# Changing a nanobody at its interface with a VOC family protein

The target is a VOC (vicinal oxygen chelate) family protein from Alphaproteobacteria, or possibly one domain of it. The binding site spans several strands and their adjoining loops, mixing hydrophobic side chains, charges and exposed backbone. All structures and outcomes here are computed, and none has been measured.

Target sequence: MSERHGVAWWNELMTRDLPAALNYYQSLCGWSFETMPMPEGGDYHIGMKDGKPMAGFMDMAHMADLNEAPPHWITYFAVDDVDAAIAATTEAGGQVIREIYEVPNTGRIAIVEDPSGVTVGLITPAPMESG

Starting nanobody: QVQLQESGGGLVQAGGSLRLTCALSERPISDAILGWFRQPPGKEREFVASLILAINLPHYTDSVKGRFTISRDNAENTLYLQMNSLKTEDTAVYYCAADEGEGFSGGADWDYWGQGTQVTVSS

Co-folded model of the target and the binder:
Amino acid sequence: MSERHGVAWWNELMTRDLPAALNYYQSLCGWSFETMPMPEGGDYHIGMKDGKPMAGFMDMAHMADLNEAPPHWITYFAVDDVDAAIAATTEAGGQVIREIYEVPNTGRIAIVEDPSGVTVGLITPAPMESG
Amino acid sequence: QVQLQESGGGLVQAGGSLRLTCALSERPISDAILGWFRQPPGKEREFVASLILAINLPHYTDSVKGRFTISRDNAENTLYLQMNSLKTEDTAVYYCAADEGEGFSGGADWDYWGQGTQVTVSS
């Protein structure tokens, strides 16, 4: 296993009231926000503290496949091989929620339900570019 | 280990411009956050600007938005801070910094720091 494997990689809030969430975390944590357009429509928001990204924020209203899910945080864990991690998840009694997809410059991601019933993200982060 | 060295500081009149340079050496750095901090006289070091390299995303503290621009020269492994419309309040030691923290890392500390370059803005 590499040193990346098993690292808590990213946190992301899925919310139905984005303005309330942004205001809350700005007040509570002192975060400021950058906004990035998504290719599939809608915006992705990144909470920033002293120049470092802390968490992502996404409005569930733009995610049709999430219209029944309650608001929640997703933690992403880095794994060396997300294909192997999906197989291990299924063998352990979990299930795949979203099959592997690639996010350019970020990595290969799957969303799973662990055997305890919790939604988690698995990511094989993109390799570092040389030069 | 990445080494960081600032240059380009100096004395400038209010309303003037300076360009700070941070040379990154010992090895390339490509999956990192690069940044500029400053320490005004008698005050704590404070954030100025950052650039998330993977997505080319700049971020600025409010007091410098529209006046300062962070940028990188990939070929020269160099980070810049273009400072325009300088004010006396911008007087500080400026530090470049780099963070290669992979995943969710604790604390507000960045991994690597330069030694600083003095910027003095006179009225």

Numbering is sequential along each chain and follows no antibody scheme. In the starting model, the nanobody's CDR2 lies against target E34, M36 and G51–P53, while CDR3 reaches target R4, A8, W9, D50 and K52. CDR1 and the framework also make contact. Every change is in the nanobody, and each mutant is compared with the baseline, the best design so far.

## S50A + S105A

S50A + S105A is predicted to be deleterious. In CDR2, S50 hydrogen-bonds to the backbone of target G51; alanine keeps the packing but lacks the hydroxyl. Nanobody W110 also loses its bond to the target D50 backbone. In CDR3, A105 gains packing on target M54 and F104 a backbone bond to target W9, apparently too little to compensate.

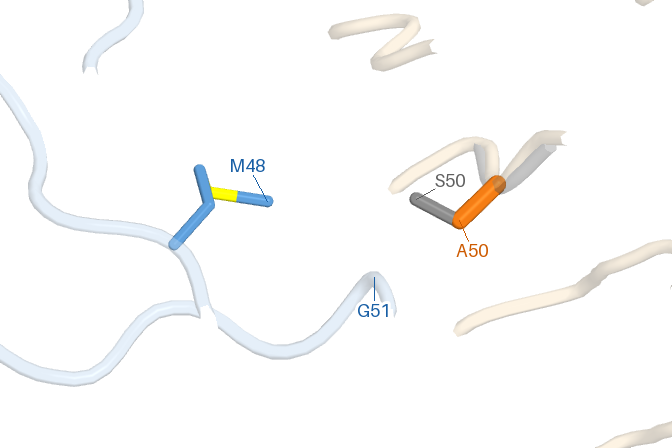
S50A beside target M48 and G51, with the old side chain gray, the new one orange and target residues blue. Dashes in these pictures mark polar contacts in a single prediction; the discussion ignores those that don't recur across predictions.

## F104L + W110Y

F104L + W110Y, both in CDR3, is predicted to be beneficial and becomes the baseline. L104 keeps the backbone hydrogen bond to target A8 and extends its packing from A8 to W9 and W10, suggesting that leucine fits this surface better than a rigid ring. Y110 gives up packing on target G51 but still bonds to the D50 backbone and rests on K52. Nanobody F37 and A108 gain contact with target D50 and K49, respectively. Neither change is tested alone.

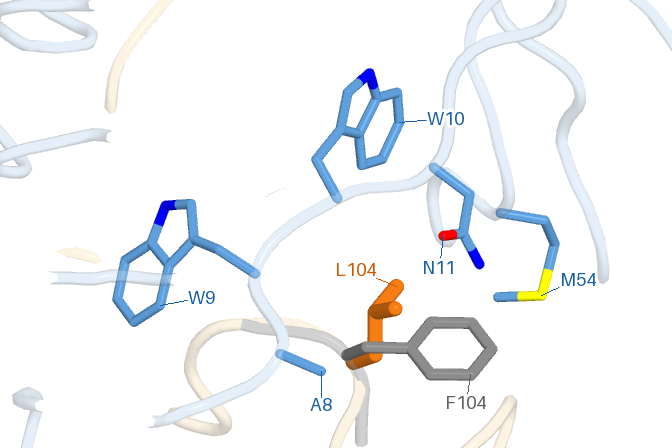
F104L with target A8, W9, W10, N11 and M54.

## S30N + P58L + G103D + L104F

With S30N + P58L + G103D + L104F, the modelled interface deteriorates. Positions 30 (CDR1) and 58 (CDR2) remain peripheral. In CDR3, D103 packs on target W9, while F104 moves its backbone bond from target A8 to W9 and trades packing on A8 and W9 for P53. This displacement of the loop may be the cost.

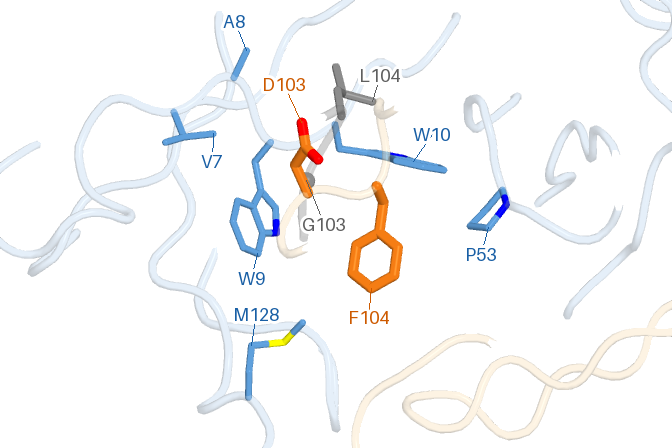
L104F and G103D near target A8, W9, W10 and P53, with the baseline superimposed on the mutant.

## S30D + L57I + H59P + G103K

S30D + L57I + H59P + G103K is expected to be a far weaker binder. The pose is different: D30 forms a salt bridge with target R4, I57 leaves target E34 for M36 and Y44, and K103 finds no steady partner. Proline cannot reproduce the hydrogen bonds from H59 in CDR2 to target S32 and E34, a plausible reason for the rearrangement.

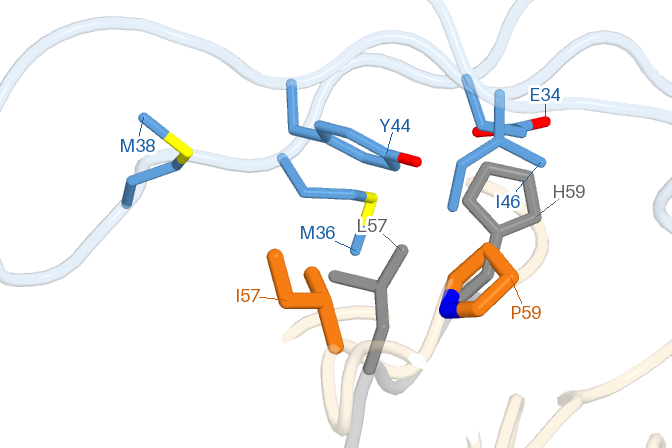
H59P and L57I near target E34, M36, Y44 and I46, with the baseline superimposed on the mutant.

## D31W + I33E + I52Y + A108V

D31W + I33E + I52Y + A108V is predicted to be strongly deleterious, and the mutant cannot be placed reliably. In the baseline, D31 packs on target M128, I33 on K52 and P53, I52 on P53, and A108 on K49. Added bulk or a charge at hydrophobic position 33 could disrupt this fit, but the cause is unresolved.

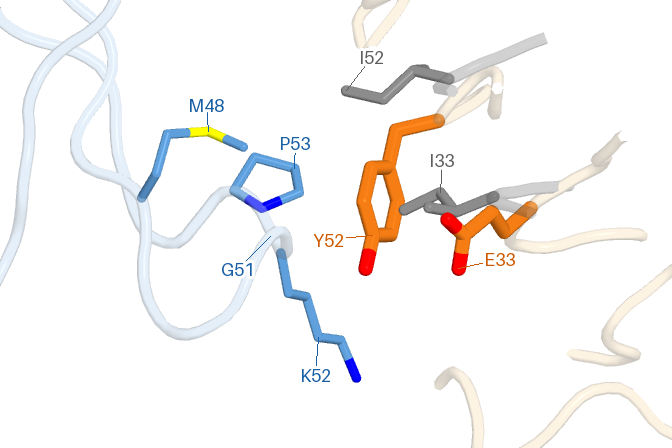
I52Y and I33E with target M48, G51, K52 and P53.

## D31S + A108N

D31S + A108N is expected to bind much more weakly, with no dependable binding geometry. The changes shorten the CDR1 side chain against target M128 and put a larger, polar group at the CDR3 contact with target K49. Either could be responsible.

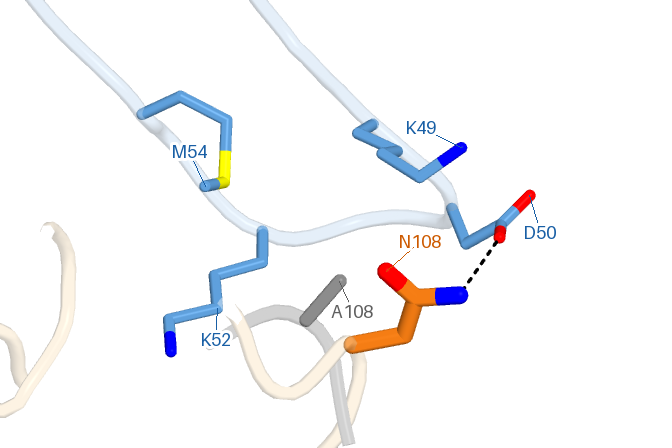
A108N with target K49, D50, K52 and M54.

## P58T + A108G

For P58T + A108G, the predicted effect is deleterious. Position 58 still only grazes target E34. Removing the methyl group at 108 exchanges packing on target K49 for a backbone bond to K52. The backbone bond of L104 moves from target A8 to W9. Nanobody E102 loses target W9 and R4 and approaches the like-charged E3, while D31 takes over the R4 salt bridge. Glycine may leave CDR3 less well positioned.

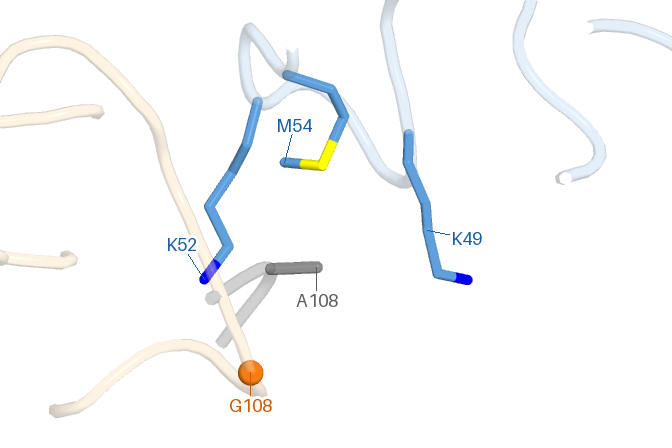
A108G with target K49, K52 and M54.

## S50T + I52F

S50T + I52F is expected to be a weaker binder. In CDR2, T50 retains the hydrogen bond to target G51, and F52 still packs on target P53. Nanobody I29 and E102 even gain packing on target M128 and R4, respectively. The contacts do not explain the decline.

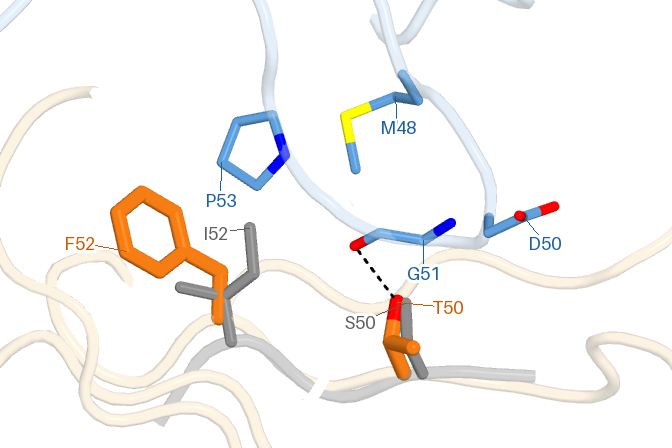
S50T and I52F with target M48, D50, G51 and P53.

## L57E + D99S + G107S + Y110H

With L57E + D99S + G107S + Y110H, the modelled interface deteriorates sharply. The pose shifts, and E57 leaves target E34, perhaps through charge repulsion. In CDR3, S99 reduces a salt bridge with target K52 to a hydrogen bond, S107 loses the backbone bond to that lysine, and H110 holds neither D50 nor K52. Much of the network around the lysine thus disappears together.

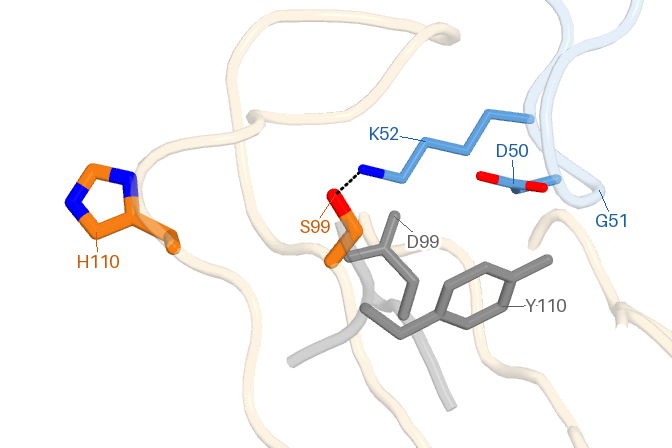
D99S and Y110H with target D50, G51 and K52.

## S50L + G103D

S50L + G103D is predicted to be highly deleterious, yielding no trustworthy complex. Leucine removes the hydroxyl that bonds to target G51 and may crowd that backbone. D103 adds charge where glycine only brushed target V7–W9, and may also contribute.

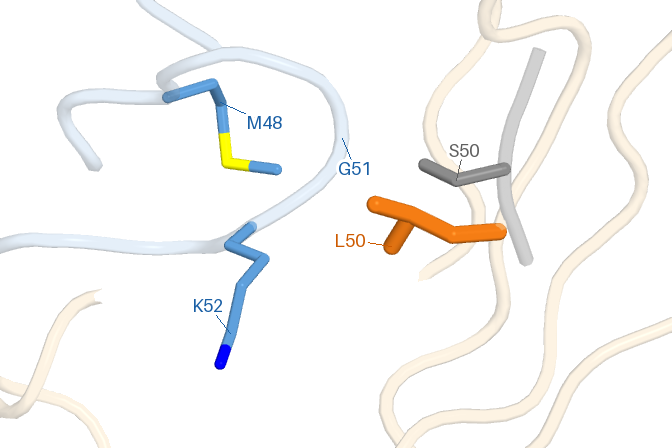
S50L with target M48, G51 and K52.

## I29L + I52V + A54G + P58T

I29L + I52V + A54G + P58T is expected to be a stronger binder and becomes the baseline. Position 29 in CDR1 remains without steady contact. In CDR2, the smaller V52 still packs on target P53, while G54 and T58 only skim target N105 and E34. Unchanged L57 gains packing on target M36 and M48, although I33 loses P53 and D99 packs less against K52. A trimmer, more flexible CDR2 may settle better onto the methionines, but no single change can be credited.

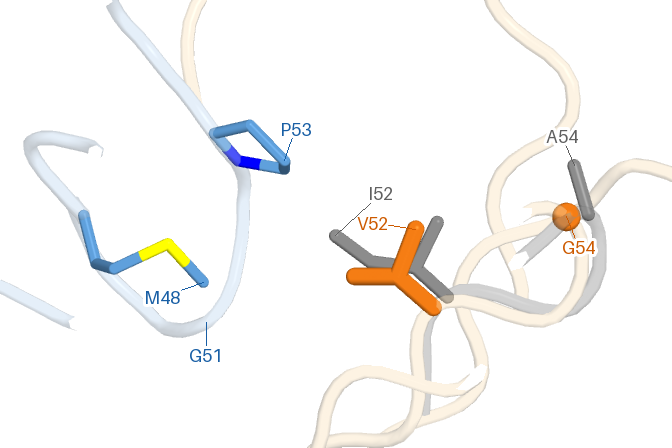
I52V and A54G with target M48, G51 and P53.

## G103R + D109Y

G103R + D109Y, both in CDR3, is predicted to be deleterious. R103 gains packing and a hydrogen bond at target W9, but neighbouring E102 loses its own W9 contact. Y109 loses the backbone bond to target K52, and A108 leaves target K49. The new contacts seem to come at the expense of existing ones.

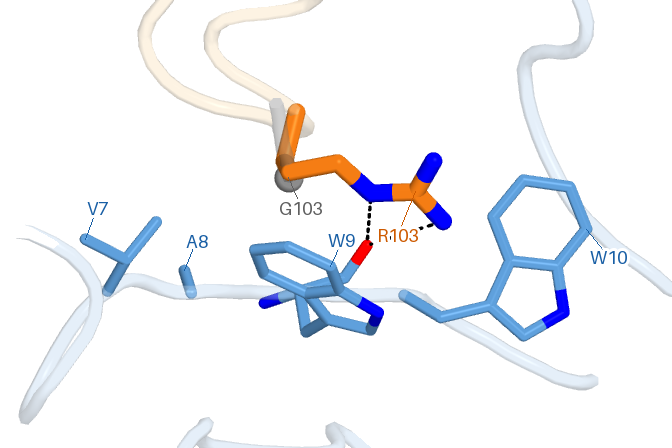
G103R with target V7, A8, W9 and W10.

## L29R + G54A + T58P + L104F

The modelled interface deteriorates with L29R + G54A + T58P + L104F. R29 reaches target M128, but with positions 54 and 58 reverted, L57 loses target M36. F104 makes backbone bonds to target A8 and W9 and packs on A8 and N11, yet no longer packs on either tryptophan. The lost hydrophobic contacts probably outweigh the gains.

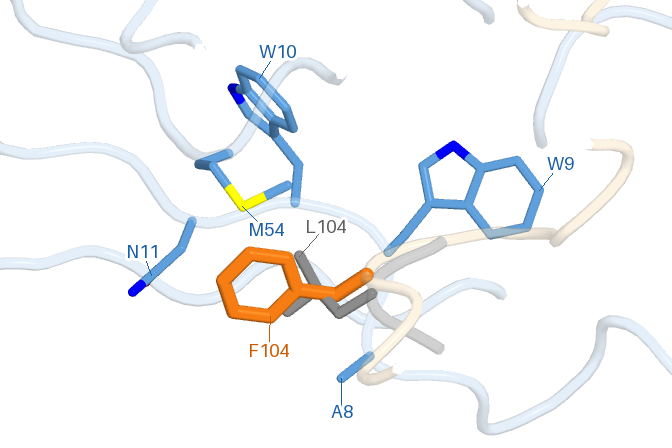
L104F with target A8, W9, W10, N11 and M54.

## R27D + S50K

R27D + S50K is expected to be a much weaker binder and has no convincing modelled placement. R27 in CDR1 has no steady contact to lose, so suspicion falls on K50, a long, charged side chain replacing the serine against target G51.

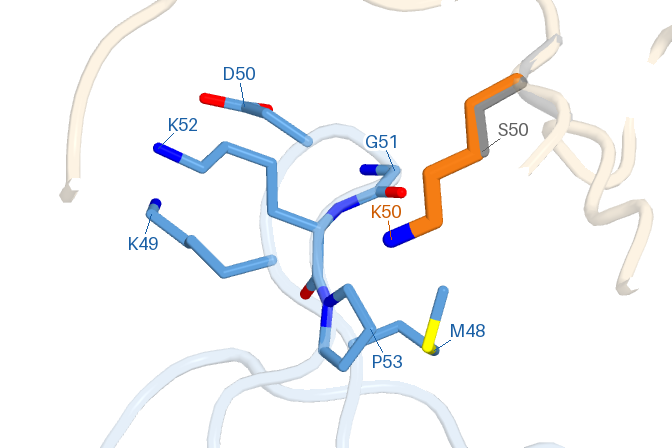
S50K near target M48, D50, G51 and K52, with the mutant superimposed on the baseline pose.

## G103M + G107T

G103M + G107T is predicted to be deleterious. M103 packs on target W9 and W10, and T107 keeps the backbone bond to target K52, but L104 loses its bond to target A8. Replacing these glycines may restrict the shape CDR3 can adopt.

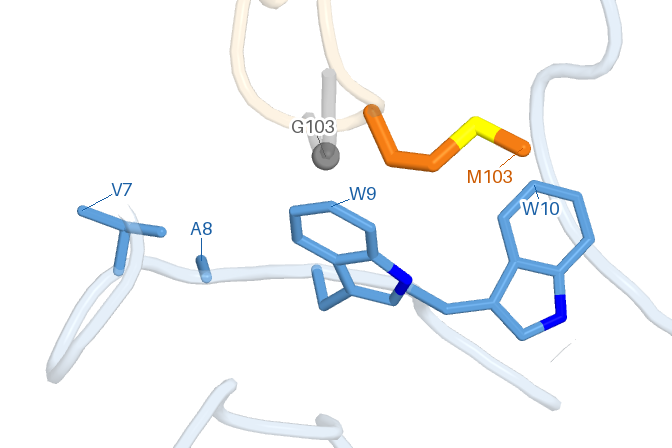
G103M with target V7, A8, W9 and W10.

## What the target favors

The best design carries I29L + I52V + A54G + P58T + F104L + W110Y. It has a confidently modelled interface and is predicted to bind far better than the starting nanobody.

Final nanobody: QVQLQESGGGLVQAGGSLRLTCALSERPLSDAILGWFRQPPGKEREFVASLVLGINLTHYTDSVKGRFTISRDNAENTLYLQMNSLKTEDTAVYYCAADEGEGLSGGADYDYWGQGTQVTVSS

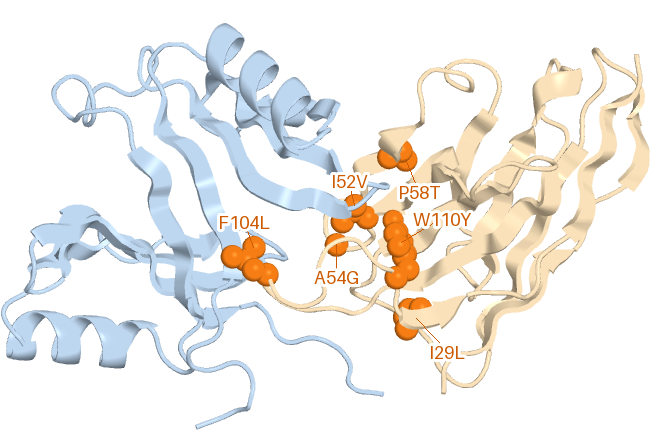
The final complex, with the target pale blue, the nanobody pale orange and side chains that differ from the start shown as orange spheres.

The predictions favor a binder that surrounds the target's D50–K52 loop. Nanobody S50 offers a small hydroxyl-bearing side chain to target G51, D99 a negative charge to K52, and Y110 an aromatic ring with a hydrogen bond to D50. Framework F37 and F47 add packing, the backbones of G107 and D109 bond to target K52, and the small A108 rests on K49.

On one side, the models favor compact V52 against target P53, hydrophobic I55 and L57 on the methionine patch, and H59 bonding to target S32 and E34. On the other, they favor acidic E102 at target R4, glycine at 103, and L104 pairing with the target A8 backbone while packing on W9 and W10.

The predictions disfavor replacing S50, G103 or A108, placing aromatic rings at 52 or 104, and dismantling the contacts to target K52. Because every mutant combines changes, these preferences are inferences from patterns. Among them is that a new contact seldom pays when it displaces those already holding the loops.